# Reshaping a nanobody against a DUF2442 protein

The surface this nanobody covers is built from helices, strands and their connecting loops. Leucines, isoleucines and a tryptophan lie across it, interspersed with polar and charged side chains. It belongs to a DUF2442 domain-containing protein from Bacillales.

Target sequence: MVLVKSVKPLPDGWLYITFDNEEQKIVDIKPHMKGILEKLKDSEFFKQVFVDPELETVSWPEELDLDPDNFYKQGINIGVIENLSKILSKEKLAGKIKFDENNHREKA

Starting nanobody: DVQLVESGGGLVQAGGSLGLSCAASGTLSRVNLMGWYRQAPGKQREMVATSLTASLLFYADSAKGRFTISRDNAKNTVYLQMNSLKPEDTAVYYCNYQALGPDGNTPRYWGQGTQVTVSS

Computed backbone of the complex, before any changes:
């Protein structure tokens, strides 16, 4: 069973995910937007994705979640793509608090 | 094998614009990155912009706001529109194709390179 360490929304129904085994993948979520998950087609709702702190799954408001086992194998490993992981890591923090790559917290 | 044919490039004055194109042929993967790298004299090759889909586009900091990458999947062709060019943009520009698969086999292919020279 694979667990999610962090998640970031990307355009067009994609997620940037770091798993607990340190793999970094981008995953197309569009095939999973069925049934109760059809709300994910709304980009503003999709952007509210987070990691459930207890289950370590990909979650959204209104108790919607997606088990990592459903998408892990379809994910494209980007940890070996020299520039992409760096760009995606840098652009995850839009807001008043920035984290450096050494997990050092900084106030805006 | 993937073959890449680049076109465009040349000499332009600072503040000017150039467009590059790159067409891929051969044994193409369904999921791939296509984009542009550059190498100036005495410097390492660096990414300028790359694309995964027509909507999933990535830019180096030096390219943001001035360069636009676009992609025509039907023609397996990627374009780079470069505006507001500076002398610092002078380099050989290389098309890059990187096949992607879930198994982590991600071979990379390079074009021949095209010279872009921006005069002050």
């Amino acid at each position: 069973m694979v667990l999610v360490k962090s998640v970031k929304p990307l355009p067009d129904g994609w997620l940037y995910i770091t798993f607990d085994n340190e793999e970094q993948k981008i995953v197309d979520i569009k095939p999973h937007m069925k049934g109760i998950l059809e709300k994910l087609k709304d980009s503003e709702f999709f952007k509210q994705v987070f990691v459930d702190p207890e289950l370590e799954t990909v979650s959204w408001p209104e108790e919607l979640d997606l088990d990592p086992d459903n998408f892990y194998k379809q994910g494209i490993n980007i940890g070996v793509i020299e520039n992409l992981s760096k760009i995606l890591s840098k652009e995850k923090l839009a807001g008043k608090i920035k984290f450096d790559e050494n997990n050092h917290r900084e106030k805006a | 094998d993937v073959q890449l044919v680049e076109s465009g490039g040349g000499l332009v004055q600072a503040g000017g614009s150039l467009g590059l194109s790159c067409a891929a042929s051969g044994t193409l993967s369904r999921v791939n990155l296509m984009g542009w790298y550059r190498q100036a004299p005495g410097k390492q090759r660096e990414m300028v912009a790359t694309s995964l889909t027509a909507s999933l586009l990535f830019y180096a900091d030096s390219a943001k706001g001035r360069f636009t990458i676009s992609r025509d999947n039907a023609k397996n062709t990627v374009y780079l529109q470069m505006n507001s060019l500076k002398p610092e943009d002078t380099a050989v520009y290389y098309c890059n194709y990187q096949a992607l698969g879930p198994d982590g086999n991600t071979p990379r292919y390079w074009g021949q390179g095209t010279q872009v020279t921006v005069s002050s």

Both chains are numbered sequentially, without an antibody numbering scheme. Every structure and binding outcome here is a prediction, with no experimental measurement behind it.

At the start, the nanobody's CDR1 rests V31 on target I76 and L33 on target I81 and L84. In CDR2, L56 meets target L10 and W14, while F58 lies against target L84, I87 and L88. Framework M47 contacts target N83, and L100 in CDR3 also leans on target I76.

All replacements are in the nanobody. Each variant is built from and compared with the parent sequence, meaning the best design so far.

## L56E, F58P and T106I

Combining L56E, F58P and T106I is predicted to destabilize the complex severely. In the parent, L56 and F58 cover hydrophobic target side chains, while T106 only grazes target V80. The variant has no reliable pose. A charge at 56 and a backbone-constraining proline at 58 are both plausible causes, but their effects cannot be separated.

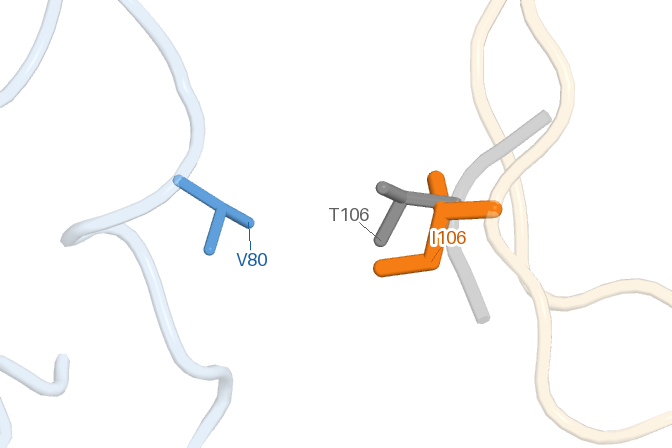
T106I near target V80, with the variant laid onto the parent's pose; in the close-ups, old side chains are gray, new ones orange and target residues blue. Throughout, dashed lines are the polar contacts of just the one model drawn; the text follows the consensus of the predictions, so the two can differ.

## F58D and P102Y

With F58D and P102Y, predicted affinity decreases sharply, and no convincing binding arrangement emerges. CDR3's P102 makes only glancing contact with target K73 and G75 in the parent. F58D is the likelier culprit, since it swaps the ring covering target L84, I87 and L88 for a small carboxylate that is costly to bury.

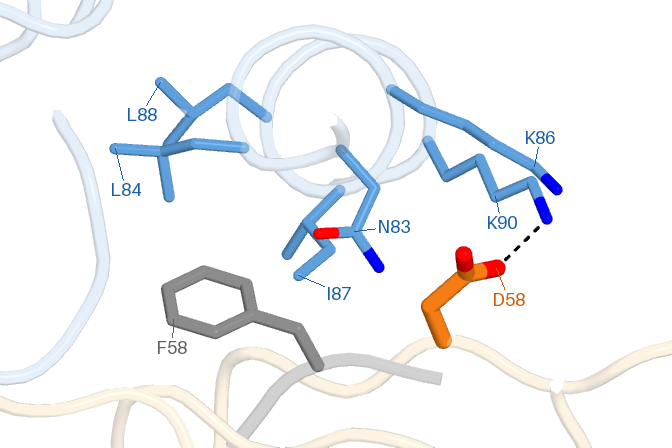
F58D with target residues including L84, I87 and L88.

## L56F, F58Y and R108H

The variant carrying L56F, F58Y and R108H comes out behind in the prediction. R108, in CDR3, has no consistent target contact to lose. The other replacements add bulk against target L10 and W14 and a hydroxyl near the target's helix. Either might fit poorly, though the pose is too uncertain to tell.

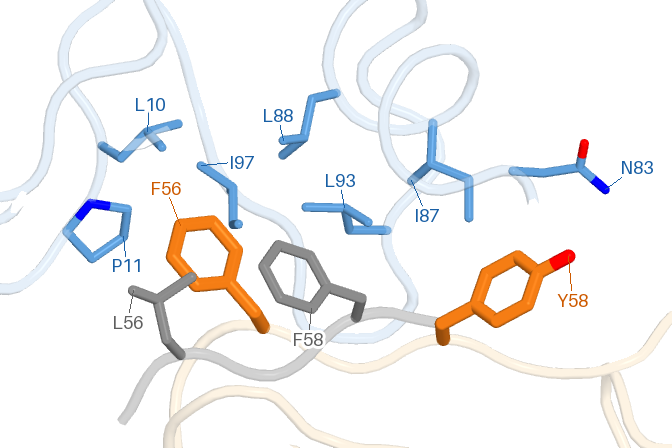
L56F and F58Y with target residues including L10, P11, I87 and L88.

## L52A and Y59R

Together, L52A and Y59R are predicted to be deleterious. These CDR2 positions do little at the parent's interface: L52 brushes target I26, and Y59 makes no lasting contact. The variant cannot be placed with confidence, and such sparse contacts do not explain the loss.

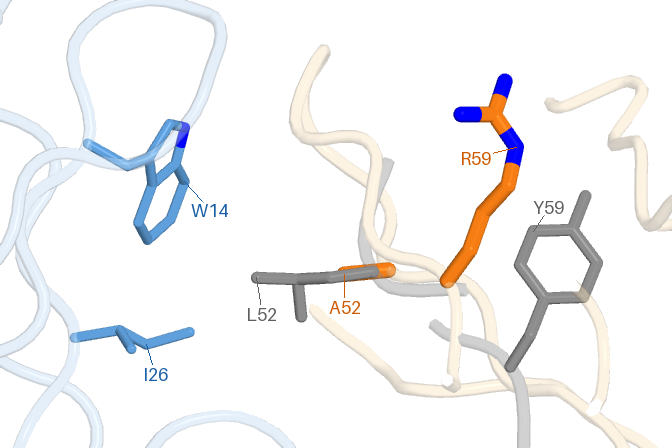
Y59R and L52A with target W14 and I26, the variant laid onto the parent's pose.

## V31T and T106S

V31T with T106S leaves predicted affinity about unchanged. Threonine resembles valine in shape but trades a methyl for a hydroxyl, and position 31 goes from resting on target I76 to merely skimming it. S106 grazes target V80 just as threonine does. The pose shifts, and the parent is kept.

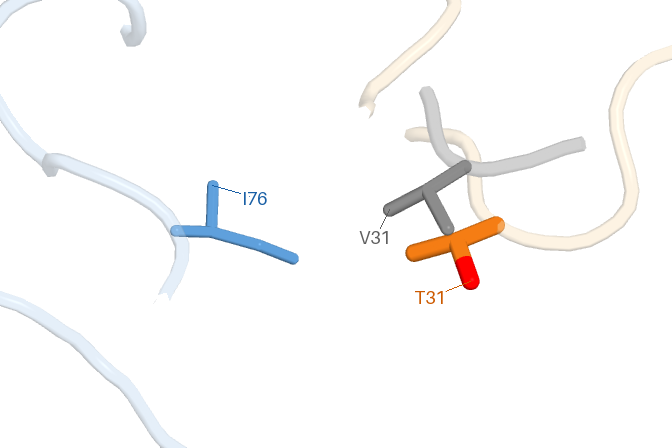
V31T beside target I76.

## L33H, F58I and L100A

Predicted affinity decreases when L33H, F58I and L100A are combined. All three alter hydrophobic contacts: L33 with target I81 and L84, F58 with the helix bearing target I87 and L88, and L100 with target I76. Smaller or more polar side chains may cover these less well, although no dependable pose is available to show it.

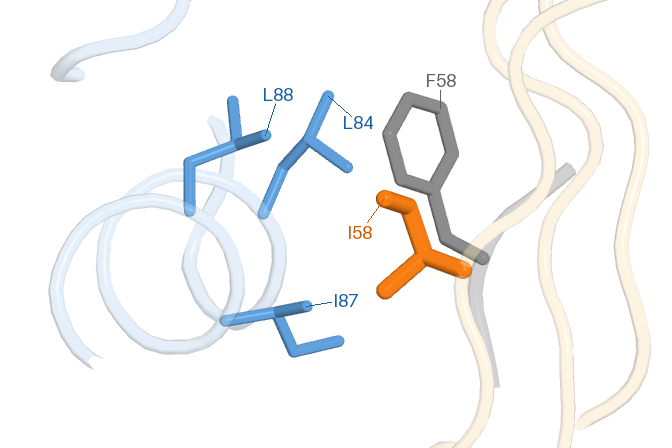
F58I with target L84, I87 and L88, the variant laid onto the parent's pose.

## L33I, L52E and L100A

L33I, L52E and L100A put the variant far behind in the prediction, with its position on the target unresolved. Isoleucine changes the branching against target I81 and L84, glutamate brings charge near target I26, and alanine shortens the reach toward target I76. L100A has now appeared in two unfavorable combinations, which makes it suspect without isolating it.

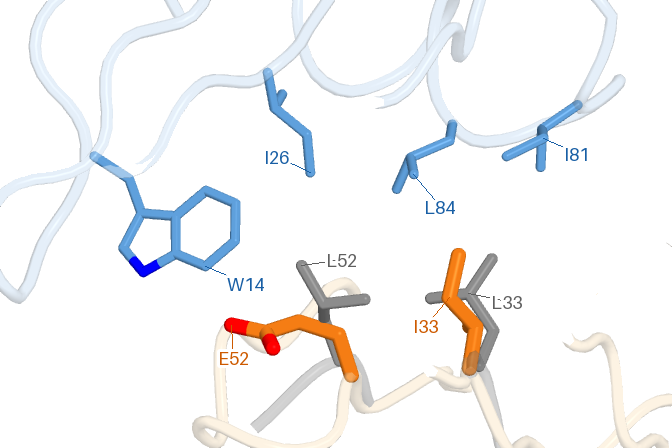
L33I and L52E with target W14, I26, I81 and L84, the variant laid onto the parent's pose.

## F58V and Q98Y

The pairing of F58V and Q98Y is predicted to be roughly neutral. Valine keeps contact with target L84 and I87 but loses L88. In CDR3, Q98 only brushes target I81, whereas tyrosine settles against target I76 and V80. As the pose shifts, nanobody L33, L52 and T53 pick up target I76, L84 and W14, respectively. These gains may offset the missing ring. The parent stays.

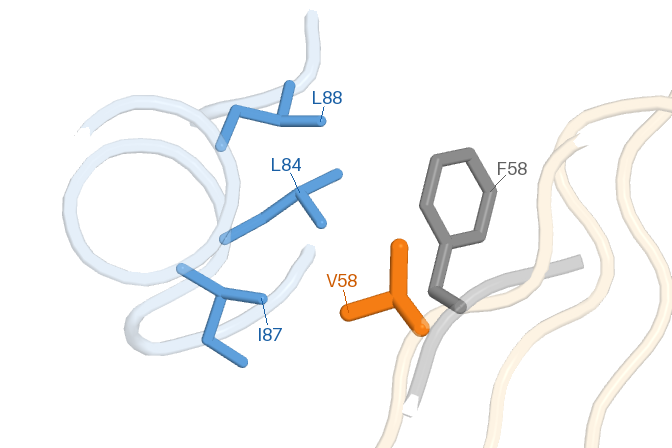
F58V facing target L84, I87 and L88.

## G101S

On its own, G101S is predicted to stabilize the complex. Glycine at this CDR3 position has no consistent target contact, and serine only just reaches target I76. So light a touch hardly explains the gain; serine may instead help by limiting the loop's flexibility. This variant becomes the parent sequence.

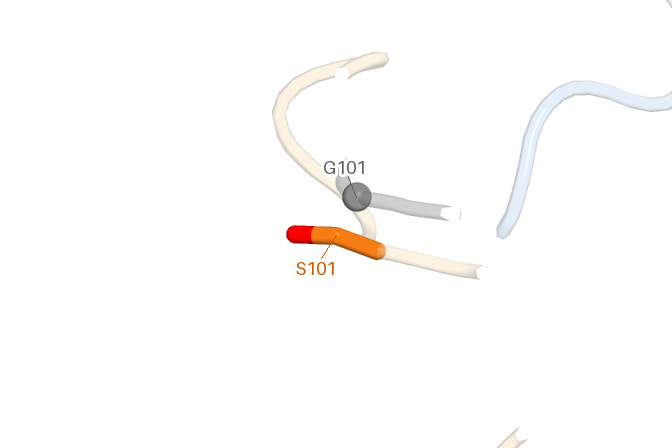
G101S, with no target residue close enough to be drawn.

## S55N and T106S

Predicted affinity increases with S55N and T106S. In CDR2, S55 skims target P11 and D12, while the longer asparagine lies against D12 and hydrogen-bonds to it, a natural pairing of amide and carboxylate. S106 contacts target V80, which T106 does not steadily do in this parent. Nanobody T53 also meets target D12, and Q98 hydrogen-bonds to the backbone of target V80. Either replacement could contribute, and both are carried forward.

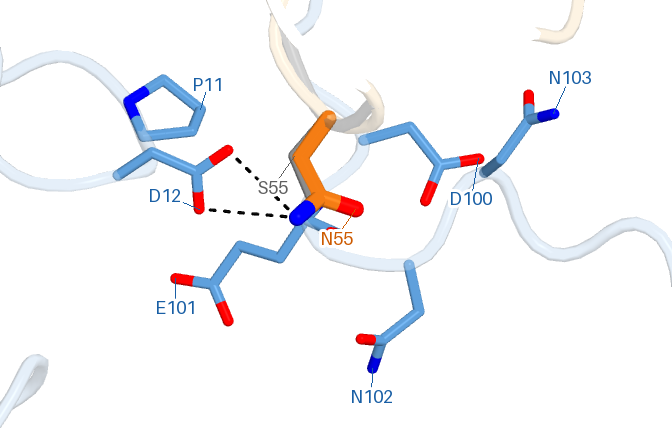
S55N with target residues including P11 and D12, the parent laid onto the new pose.

## R30K, T53S and L56V

R30K, T53S and L56V together come out ahead in the prediction. In CDR1, lysine gives up the salt bridge that R30 makes with target D28. S53 preserves threonine's contact and hydrogen bond with target D12, and V56 retains target L10 and P11 while releasing W14.

Meanwhile, nanobody L52 settles onto target I26, and N55 adds a backbone hydrogen bond to target D12. Smaller side chains may let CDR2 seat better, though no single replacement can take the credit. All three enter the parent sequence.

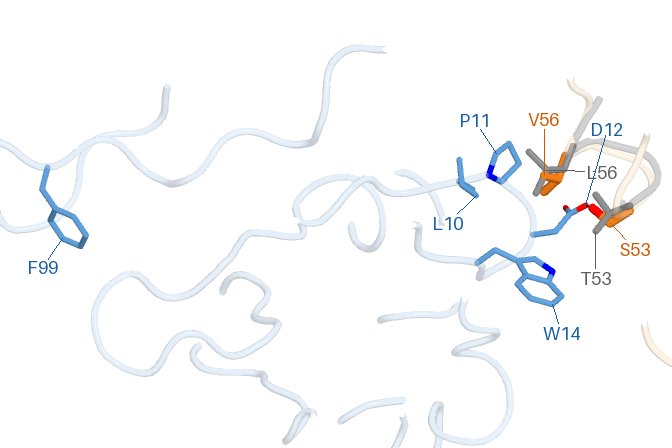
L56V and T53S with target residues including L10, P11, D12 and W14.

## N55S and G104P

N55S combined with G104P is predicted to destabilize the complex. Serine loses asparagine's hydrogen bonds to target D12 and only skims that loop. Nanobody S53 also lets go of target D12, and V56 of target L10. In CDR3, proline loses glycine's faint contact with target V80. A loosened CDR2 or a constrained CDR3 could each be responsible.

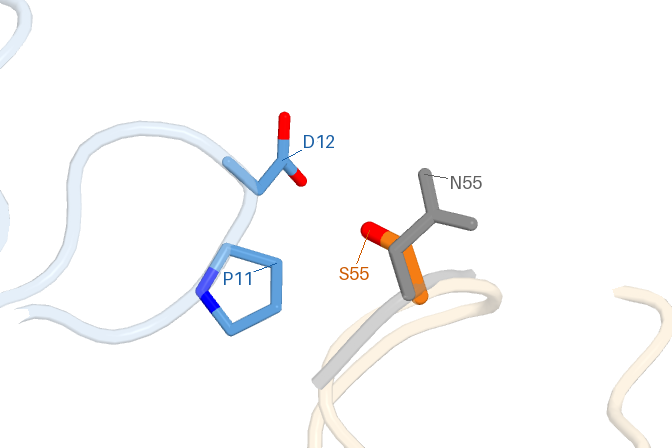
N55S beside target P11 and D12.

## L57F

The single replacement L57F is predicted to be deleterious. Neither side chain at this CDR2 position steadily touches the target, but the neighbors change. S53 no longer nestles against target D12, and N55 loses both target P11 and its backbone hydrogen bond to D12. The larger ring probably acts indirectly, by disturbing how the loop sits.

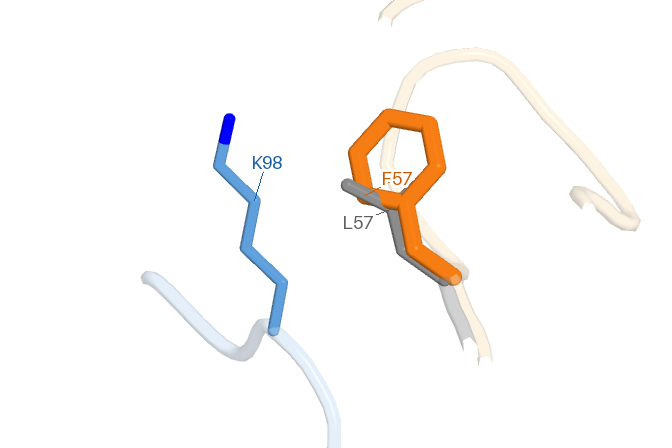
L57F with target K98, the parent laid onto the new pose.

## N55A and S106M

With N55A and S106M, predicted affinity increases. Alanine gives up the hydrogen bonds to target D12 and barely reaches that loop. Methionine exchanges serine's closer contact with target V80 for light touches on target I76, N77 and V80. Nanobody M47, F58 and Q98 gain target L84, L10 and I81, respectively. Conversely, L33 loses target I81, S53 sits less closely against target D12, and Q98 loses its hydrogen bond.

Redistributed hydrophobic packing may account for the gain, and the hydrogen bonds from position 55 appear dispensable in this setting. Both replacements are kept.

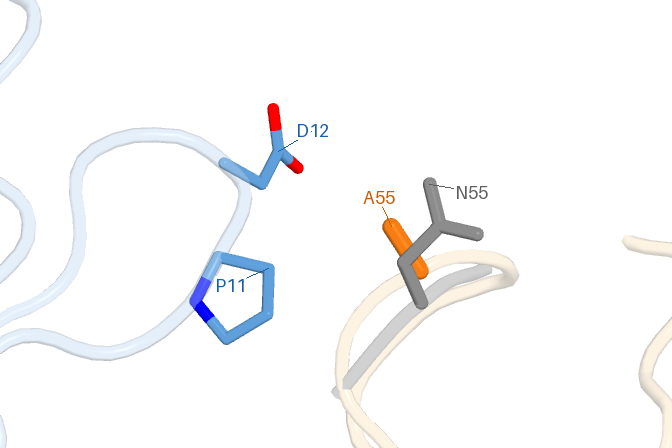
N55A beside target P11 and D12.

## V56N and S101R

V56N and S101R are predicted to destabilize the complex greatly, leaving no trustworthy pose. Asparagine puts a polar amide where valine meets the nonpolar ring of target P11. Arginine puts a long, charged chain where serine just touches target I76. Either could be a mismatch.

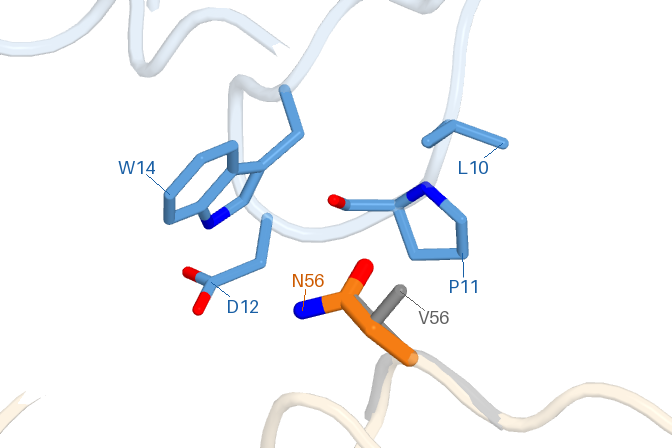
V56N with target L10, P11, D12 and W14, the variant laid onto the parent's pose.

## L52Q

L52Q alone causes a large decrease in predicted affinity. In this parent, leucine lies against target W14 and I26. Glutamine instead hydrogen-bonds to the backbone of target Q74 and contacts target I76, with the nanobody in a different pose. The amide seems a poor substitute on that hydrophobic patch, and its new hydrogen bond does not compensate.

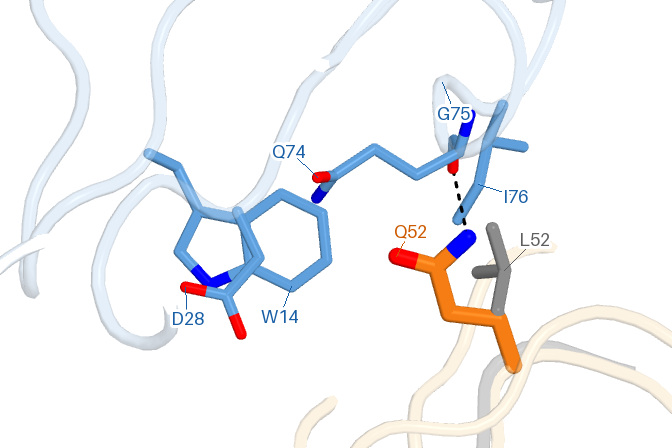
L52Q with target residues including W14, Q74 and I76, the parent laid onto the new pose.

## V56I, P102L and R108T

The combination of V56I, P102L and R108T falls far behind in the prediction. Position 56 moves from target P11 to W14. Position 102 leaves target Q74 and I76 and forms a backbone hydrogen bond to target Q24, while 108 remains out of contact. The pose shifts, pulling nanobody M47 off target N83 and L84, and L52 off target W14. Losing proline's rigidity or adding bulk at 56 might drive this movement.

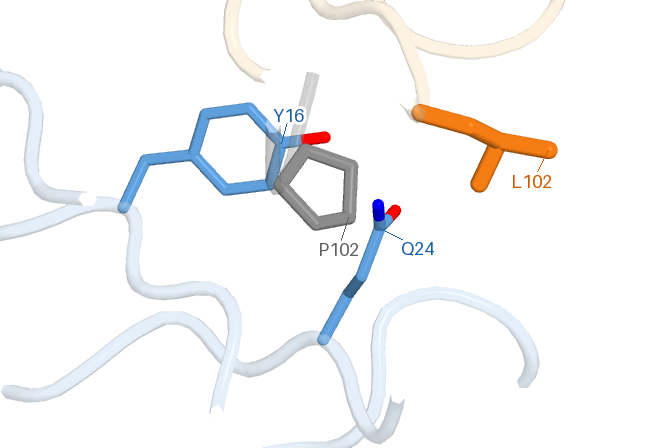
P102L with target Y16 and Q24, the parent laid onto the new pose.

## F58L and S101K

F58L with S101K is predicted to be strongly deleterious, and the binding arrangement is uncertain. Leucine may not span target L10, L84 and L88 as the phenyl ring does. Lysine, like arginine earlier, introduces length and charge where serine grazes target I76. Neither replacement is tested alone.

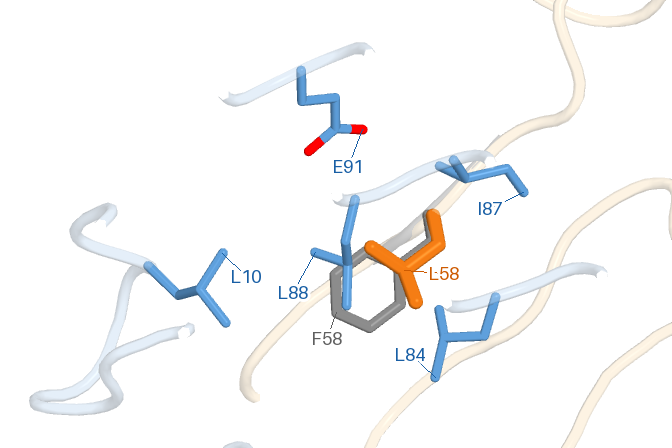
F58L with target residues including L10, L84 and L88, the variant laid onto the parent's pose.

## The resulting design

The best design overall is the variant that introduces N55A and S106M. Relative to the start, it carries R30K, T53S, S55A, L56V, G101S and T106M. It comes out far ahead of the starting nanobody in the prediction, with a confidently modelled interface.

Final nanobody: DVQLVESGGGLVQAGGSLGLSCAASGTLSKVNLMGWYRQAPGKQREMVATSLSAAVLFYADSAKGRFTISRDNAKNTVYLQMNSLKPEDTAVYYCNYQALSPDGNMPRYWGQGTQVTVSS

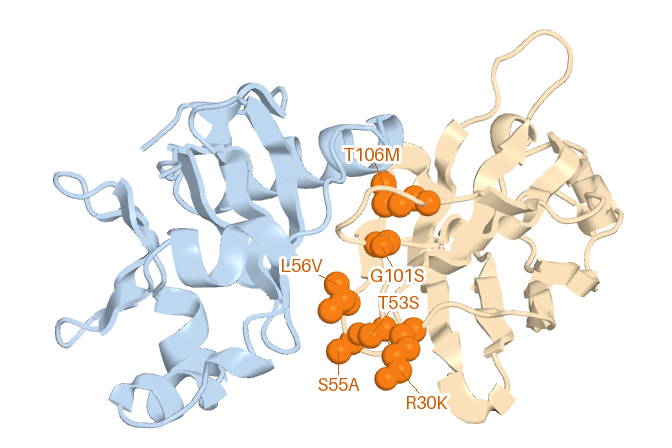
The whole final complex, with the target pale blue, the nanobody pale orange and side chains that differ from the start as orange spheres.

## What this target wants from a binder

The predictions favor broad hydrophobic coverage. Nanobody F58 spans target L10, L84 and L88, with L33 and M47 also on L84. L52 covers target W14 and I26, and V31 bridges target W14 and I76. In CDR3, L100 and P102 gather on target I76, while Q98 rests on target I81. Framework D61 adds a salt bridge to target K90.

The clearest preferences, each from a lone replacement, are leucine over glutamine at nanobody position 52, leucine over phenylalanine at 57, and serine over glycine at 101. Combined replacements more tentatively support small side chains near target P11 and D12 (S53, A55 and V56) and methionine at 106. Phenylalanine is the safest choice at 58, although valine is tolerated alongside Q98Y.

The predictions argue against polar or charged groups at nanobody positions 52, 56 and 58, long basic side chains at 101, and trimming L100, though most of that evidence comes from combinations. Above all, they favor keeping the hydrophobic contacts seated, even at the cost of an individual hydrogen bond or salt bridge.